The target is a ferroxidase from Agaricomycetes.

Target sequence: MYSELPIERYHAISDATMDTMLDNLENLLDDLGKSEFEVEYSSGVLTLILGEHGTYVINKQPPNKQIWLSSPFSGPKRYDYEPEKDNWYYARDGRALGDLLNEELSKALDRKVDLGLSDVSSL

Starting binder sequence: RRRRSRRTIFRIIEALIRRLLRALRNYRRAAAAAAEDGESPPAAAPEPEDALDDIRFMLEMILQLLQQLQ

A model of the two together, with the target as the first chain:
Amino acid sequence: MYSELPIERYHAISDATMDTMLDNLENLLDDLGKSEFEVEYSSGVLTLILGEHGTYVINKQPPNKQIWLSSPFSGPKRYDYEPEKDNWYYARDGRALGDLLNEELSKALDRKVDLGLSDVSSL
Amino acid sequence: RRRRSRRTIFRIIEALIRRLLRALRNYRRAAAAAAEDGESPPAAAPEPEDALDDIRFMLEMILQLLQQLQ
């Protein structure tokens, strides 16, 4: 019934995470200059369209206090906030949201990608 | 205050529906493998219940995007 994370704190951390992600993806797409690539964030839903690589959908899920990810490469993942590590983790694979995205995007785009998604309570 | 265009929302929903169809195929394969006379599925294959969770996940994500059309 009770979550250890108050809902107001969930929104603060998740909103900062999504805003940081958006800013860094916008910069990445500006650097790439490909008109078919798009990123948009509204109403808690971030969409990243990477042309032939596919489309990421990443959204807040306030009822579960999670961030959800549908990756065109690795499929659905549900991330929980881990206070000890100050990051979003998927229990099934033990990976942080930022590490997965950095790895997948770096491989797909053939360049180093760092979305800056660590120490998420300080963003 | 800019919203995604309806055309863009439909494109994203189409991509998610294709992933939903893949999740359904994966579930049918996982269920068939679990029912076989023999060994459990390979370690990399999802359990049937995990595959069902993925289907539910995709449906909920699609519904959230459909709400942006209103």

All structures and binding effects described here are predicted by computation, not measured.

## Round 1: R4Y

The substitution R4Y is expected to hurt. In the binder's loop, R4 lies against target E40 and T47 and hydrogen-bonds to S42, T47 and the backbone of E40 and V45. Tyrosine probably cannot reproduce this network, and the variant has no reliable placement.

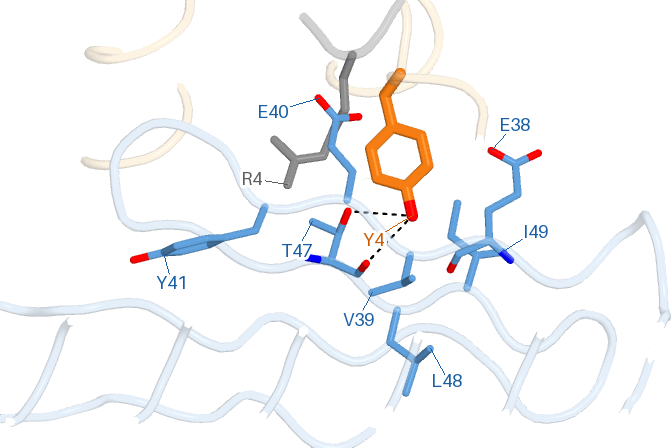
R4Y near target E38, E40 and T47, with the old side chain gray, the new one orange and target residues blue. Each close-up shows one of several predicted models, with close polar atoms joined by dashes; the text counts only contacts that most of the models share.

## Round 2: F57R

F57R is expected to hurt badly. On binder helix 2, F57 covers target W68, L69, S70, P76 and R78. Arginine leaves the binding mode uncertain, plausibly because it brings positive charge to a largely nonpolar contact beside R78.

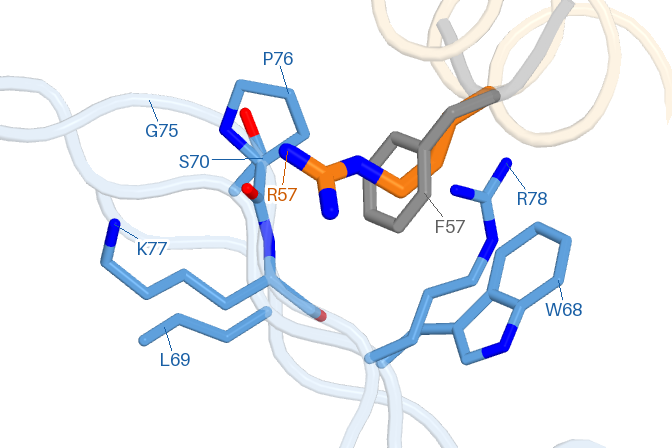
F57R, laid onto the parent's pose, with target W68, P76 and R78.

## Round 3: L16R

L16R is also expected to hurt severely. L16, on binder helix 1, rests on target V57. A valine offers nothing to compensate a buried charge, which may be why no convincing complex emerges.

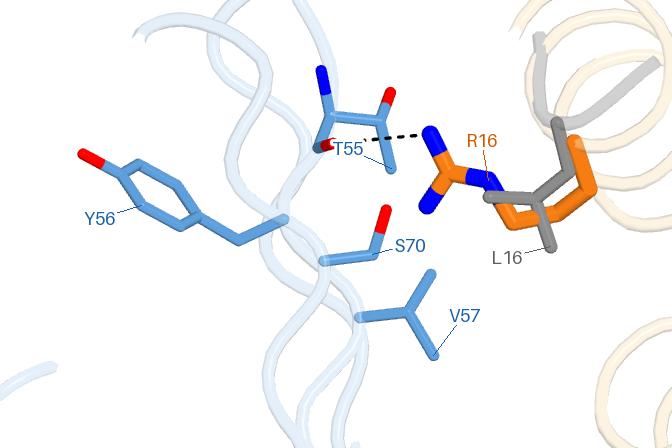
L16R with target T55, V57 and S70.

## Round 4: Q64Y

With Q64Y, the substitution is expected to hurt. Q64 on binder helix 2 hydrogen-bonds to target N59, and a bulky ring may suit that pairing less than an amide does. The variant's own contacts are unresolved.

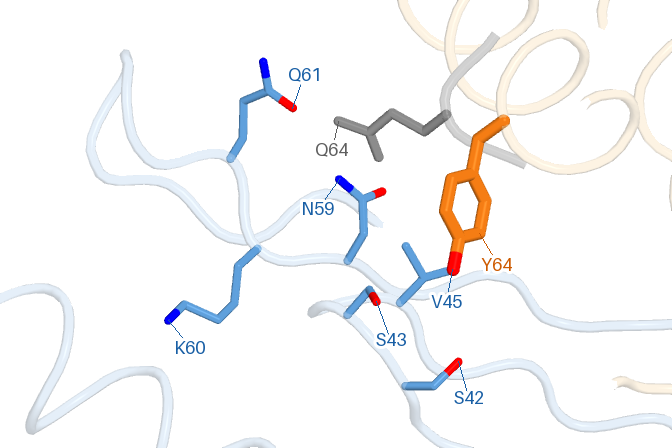
Q64Y with target V45, N59 and Q61.

## Round 5: R4P

R4P is expected to hurt. Proline constrains the binder's loop and has no hydrogen-bond donor for the target strands around E40 and T47. The model cannot settle on an arrangement.

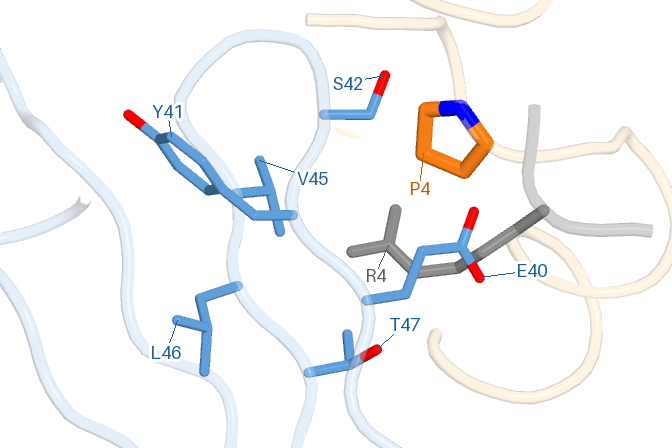
R4P with target E40, S42 and T47.

## Round 6: R4A

R4A, too, is expected to hurt, and again the docking is uncertain. Alanine adds neither bulk nor proline's rigidity, so the common problem is probably the loss of arginine's reach and charge near target E40.

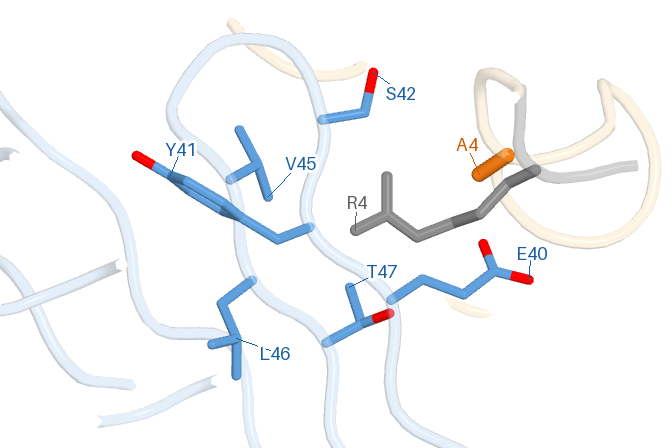
R4A with target E40, V45 and T47.

## Round 7: R3S and Q64E

Together, R3S and Q64E are expected to hurt. The binder's loop residue R3 only grazes target E40, while Q64 bonds to target N59. Glutamate loses the amide's ability to donate a hydrogen bond, but with paired changes and no dependable structure, the cause stays open.

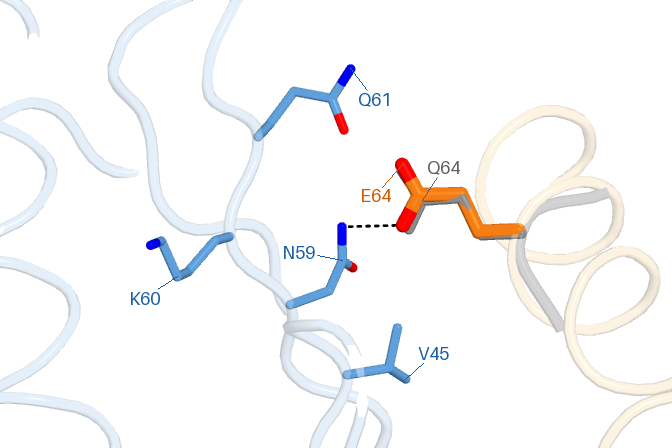
Q64E with target V45, N59 and Q61.

## Round 8: D53Y

Introducing D53Y is expected to hurt. D53, on binder helix 2, hydrogen-bonds to target R78 through its backbone, which tyrosine could also do, so that contact does not explain the result. Losing negative charge near R78 may matter, though the variant cannot be placed reliably.

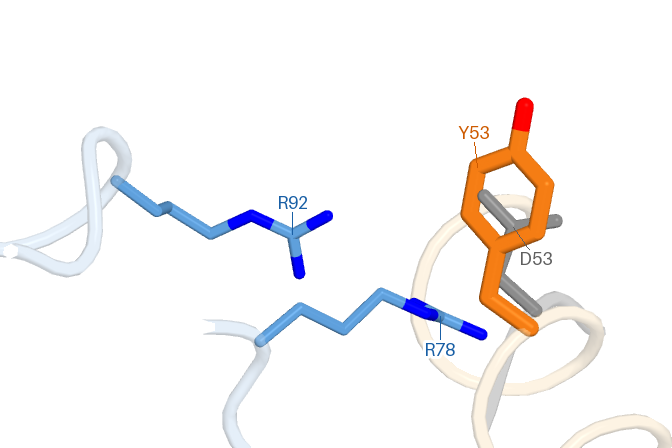
D53Y, laid onto the parent's pose, with target R78 and R92.

## Round 9: R2N and D54F

The pair R2N and D54F is expected to hurt greatly. Binder R2 merely brushes target E40 from the loop, and D54 on helix 2 sits against target P76. Phenylalanine might crowd that spot, but no clear binding mode appears and neither substitution is tested alone.

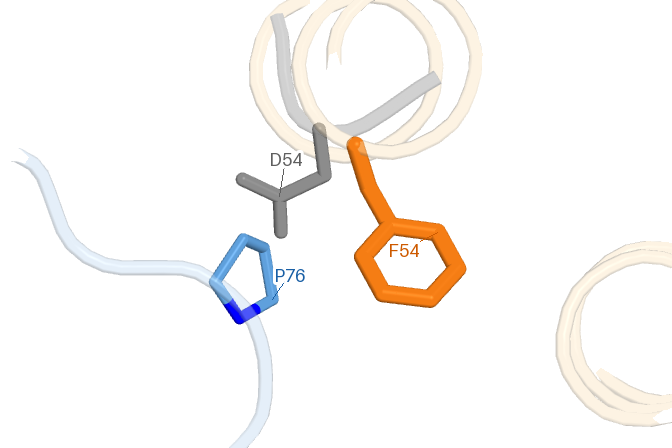
D54F with target P76.

## Round 10: I12L and D53M

Combining I12L with D53M is expected to hurt. I12, on binder helix 1, nestles against target T47, I49 and T55, where leucine's different branching may fit less well. Methionine again removes the acid near target R78. The docking is doubtful, and either change could be responsible.

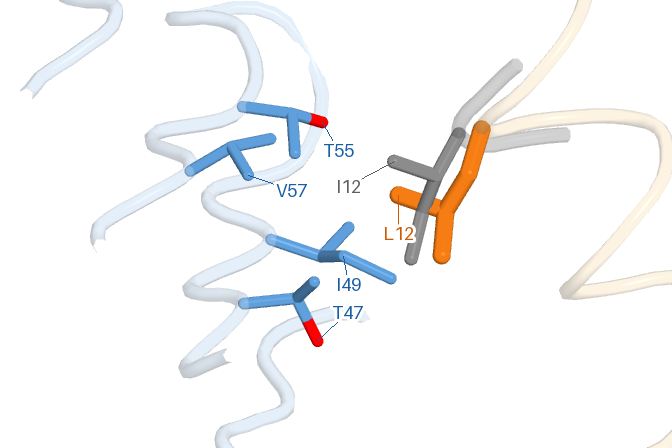
I12L with target T47, I49 and T55.

## Round 11: M58H

M58H is expected to help substantially. On binder helix 2, methionine hardly reaches target S70, whereas histidine hydrogen-bonds to it and leans on target P76. Binder M61 also gains contact with target L69. A compact ring with polar nitrogens seems well matched to a serine beside a proline. This variant becomes the parent.

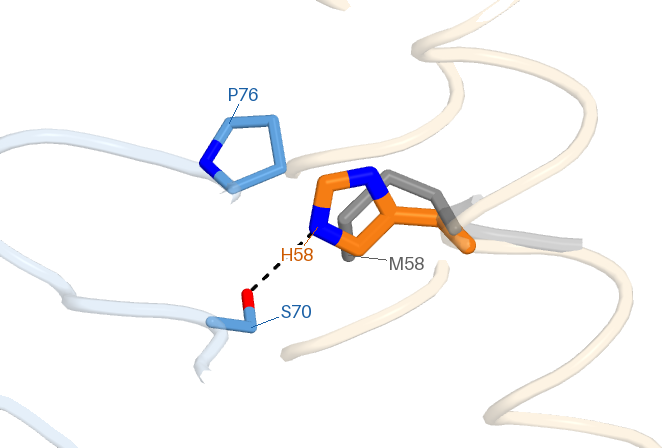
M58H with target S70 and P76.

## Round 12: D50N

D50N is expected to make little difference. On binder helix 2, D50 forms a salt bridge with target R92. Asparagine stays against R92 and hydrogen-bonds instead, suggesting that the charge is dispensable here. The parent keeps D50.

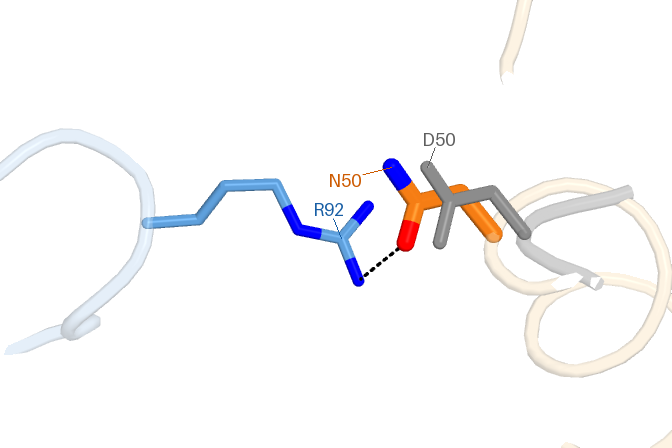
D50N with target R92.

## Round 13: E60R and M61F

E60R with M61F is expected to hurt considerably. On binder helix 2, E60 lies on target W68, but arginine only skims target Q61. Binder M61 spans target V57, W68, L69 and S70; phenylalanine keeps V57 and shifts to V45 and N59. Binder D54 gains a salt bridge to target R78, while binder Q64 and Q68 lose their contacts with target V45 and S42, respectively. Both new side chains miss target W68, a plausible shared cause.

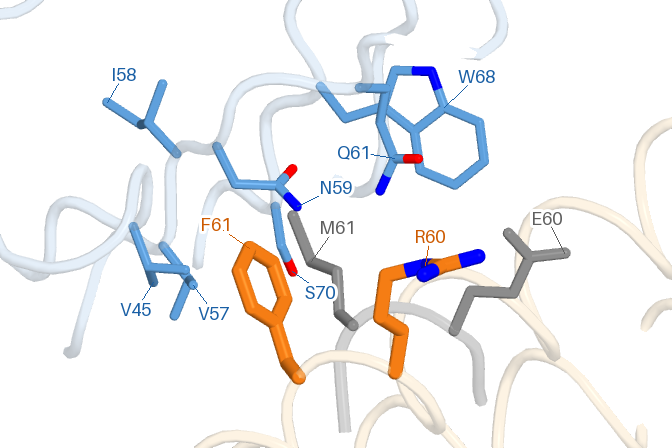
M61F and E60R with target V57, N59, Q61 and W68.

## Round 14: R19K and E60L

R19K plus E60L is expected to hurt sharply. R19, on binder helix 1, hydrogen-bonds to target S70 and the backbone of T55 and S70, and lies against P72. Lysine keeps the charge but lacks the branched donor group. Leucine also alters the binder's contact with target W68, and without a trustworthy structure the effects cannot be separated.

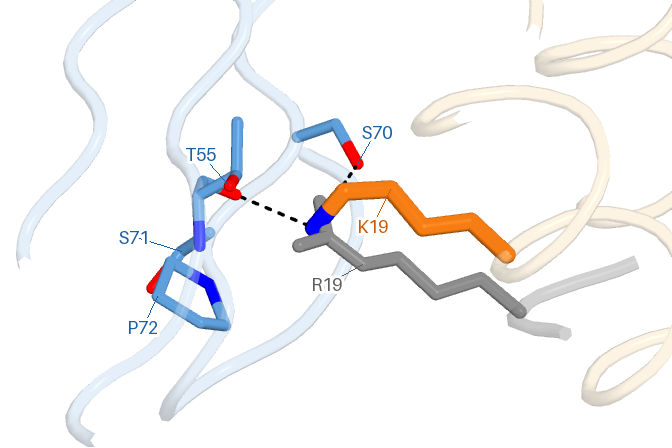
R19K with target T55, S70 and P72.

## Round 15: Q68M

Q68M is expected to help. Near the end of binder helix 2, glutamine hydrogen-bonds to the backbone of target S42; methionine instead settles on target V45. This nonpolar contact apparently outweighs the lost bond, even though binder R4 also gives up hydrogen bonds to target E40, S42 and V45. M68 joins H58 in the parent.

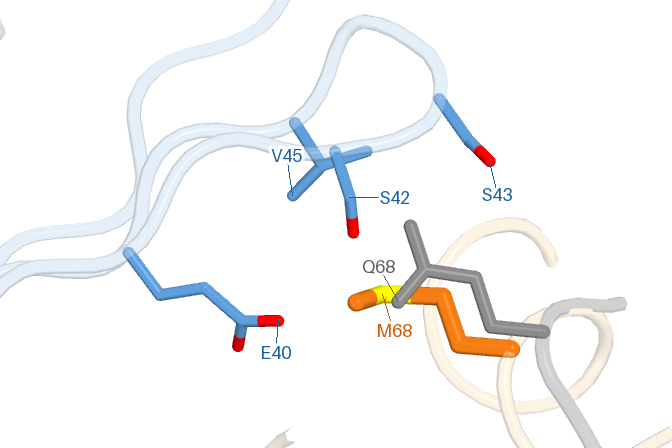
Q68M with target S42 and V45.

## Round 16: R19Q and E60D

Pairing R19Q with E60D is expected to hurt a great deal. Glutamine replaces binder R19's network with a hydrogen bond to the backbone of target S71, and the shorter aspartate scarcely reaches target W68. Binder R4 regains its bond to target S42, but binder M61, Q64 and M68 lose target S70, N59 and V45, respectively. The interface seems to loosen broadly, with neither substitution isolated.

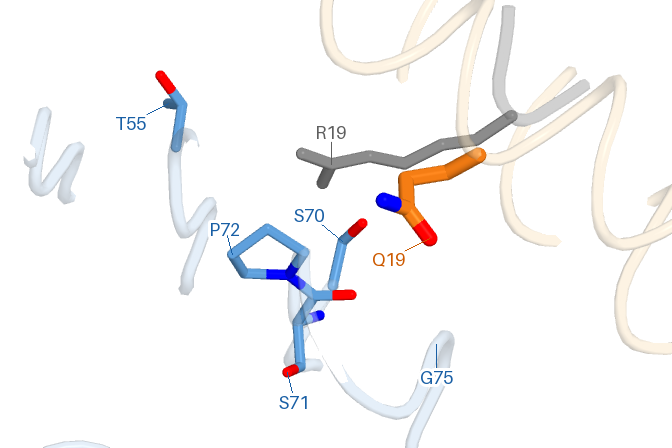
R19Q with target T55, S70, S71 and P72.

## Round 17: R4L

R4L is expected to hurt. In the current parent, R4 forms salt bridges with target E38 and E40 and hydrogen-bonds to T47. Leucine retains only the packing against E40, and a new contact between binder M68 and target S42 apparently cannot compensate.

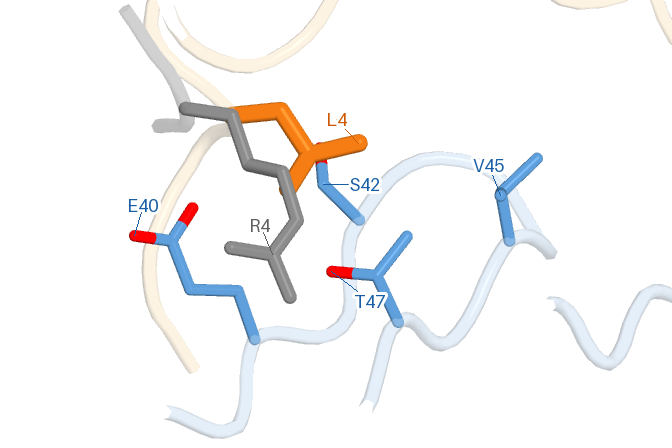
R4L, with the old binder laid onto the new pose, beside target E40 and T47.

## Round 18: F57L and E60V

F57L together with E60V is expected to help. Leucine covers less than binder F57 did but keeps target W68 and P76, and valine preserves the contact with W68 without a charge. Binder D53 trades its backbone bond to target R78 for packing, D54 gains a salt bridge to R78, and M61 reaches target N59. Smaller nonpolar side chains may let helix 2 seat better, though the credit belongs to the pair. Both are kept.

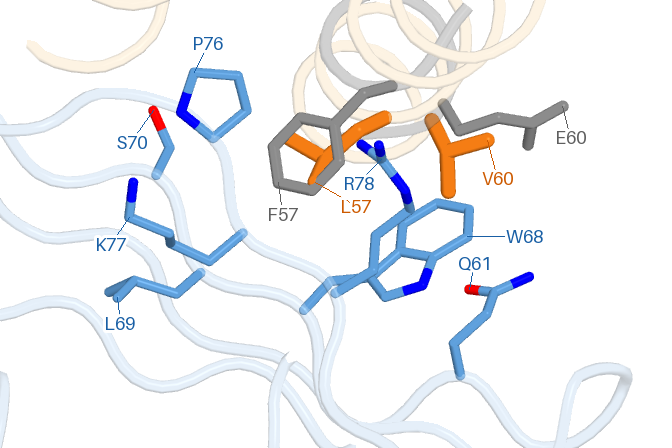
F57L and E60V with target W68, P76 and R78.

## The resulting binder

The best design carries F57L, M58H, E60V and Q68M. It is predicted to bind far better than the starting design, with a confidently modelled interface.

Final sequence: RRRRSRRTIFRIIEALIRRLLRALRNYRRAAAAAAEDGESPPAAAPEPEDALDDIRLHLVMILQLLQMLQ

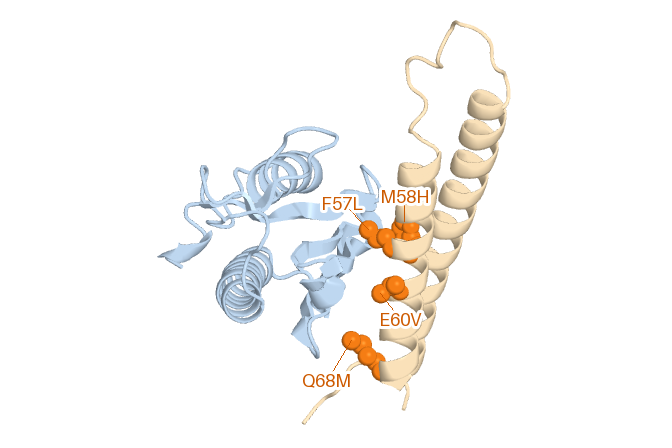
The whole final complex, with the target pale blue, the binder pale orange and side chains that differ from the start as orange spheres.

The predictions favor nonpolar side chains across the target's strands: binder I12 on target T47 and I49, L16 on target V57, L57 and V60 on target W68, a flexible M61 between target V57 and W68, and M68 on target V45.

Around this core, they favor specific polar partners: binder R4 for target E38, E40 and T47, H58 for target S70 and P76, and Q64 for target N59. Binder R19 beside target S70, and the acids D53 and D54 near target R78, also look worth keeping, although that evidence comes mostly from paired substitutions. Binder position 50 accepts either an acid or an amide.

The predictions argue against arginine at binder positions 16 and 57, tyrosine at 53 or 64, uncharged replacements for R4 and, more tentatively, changes that pull helix 2 away from target W68.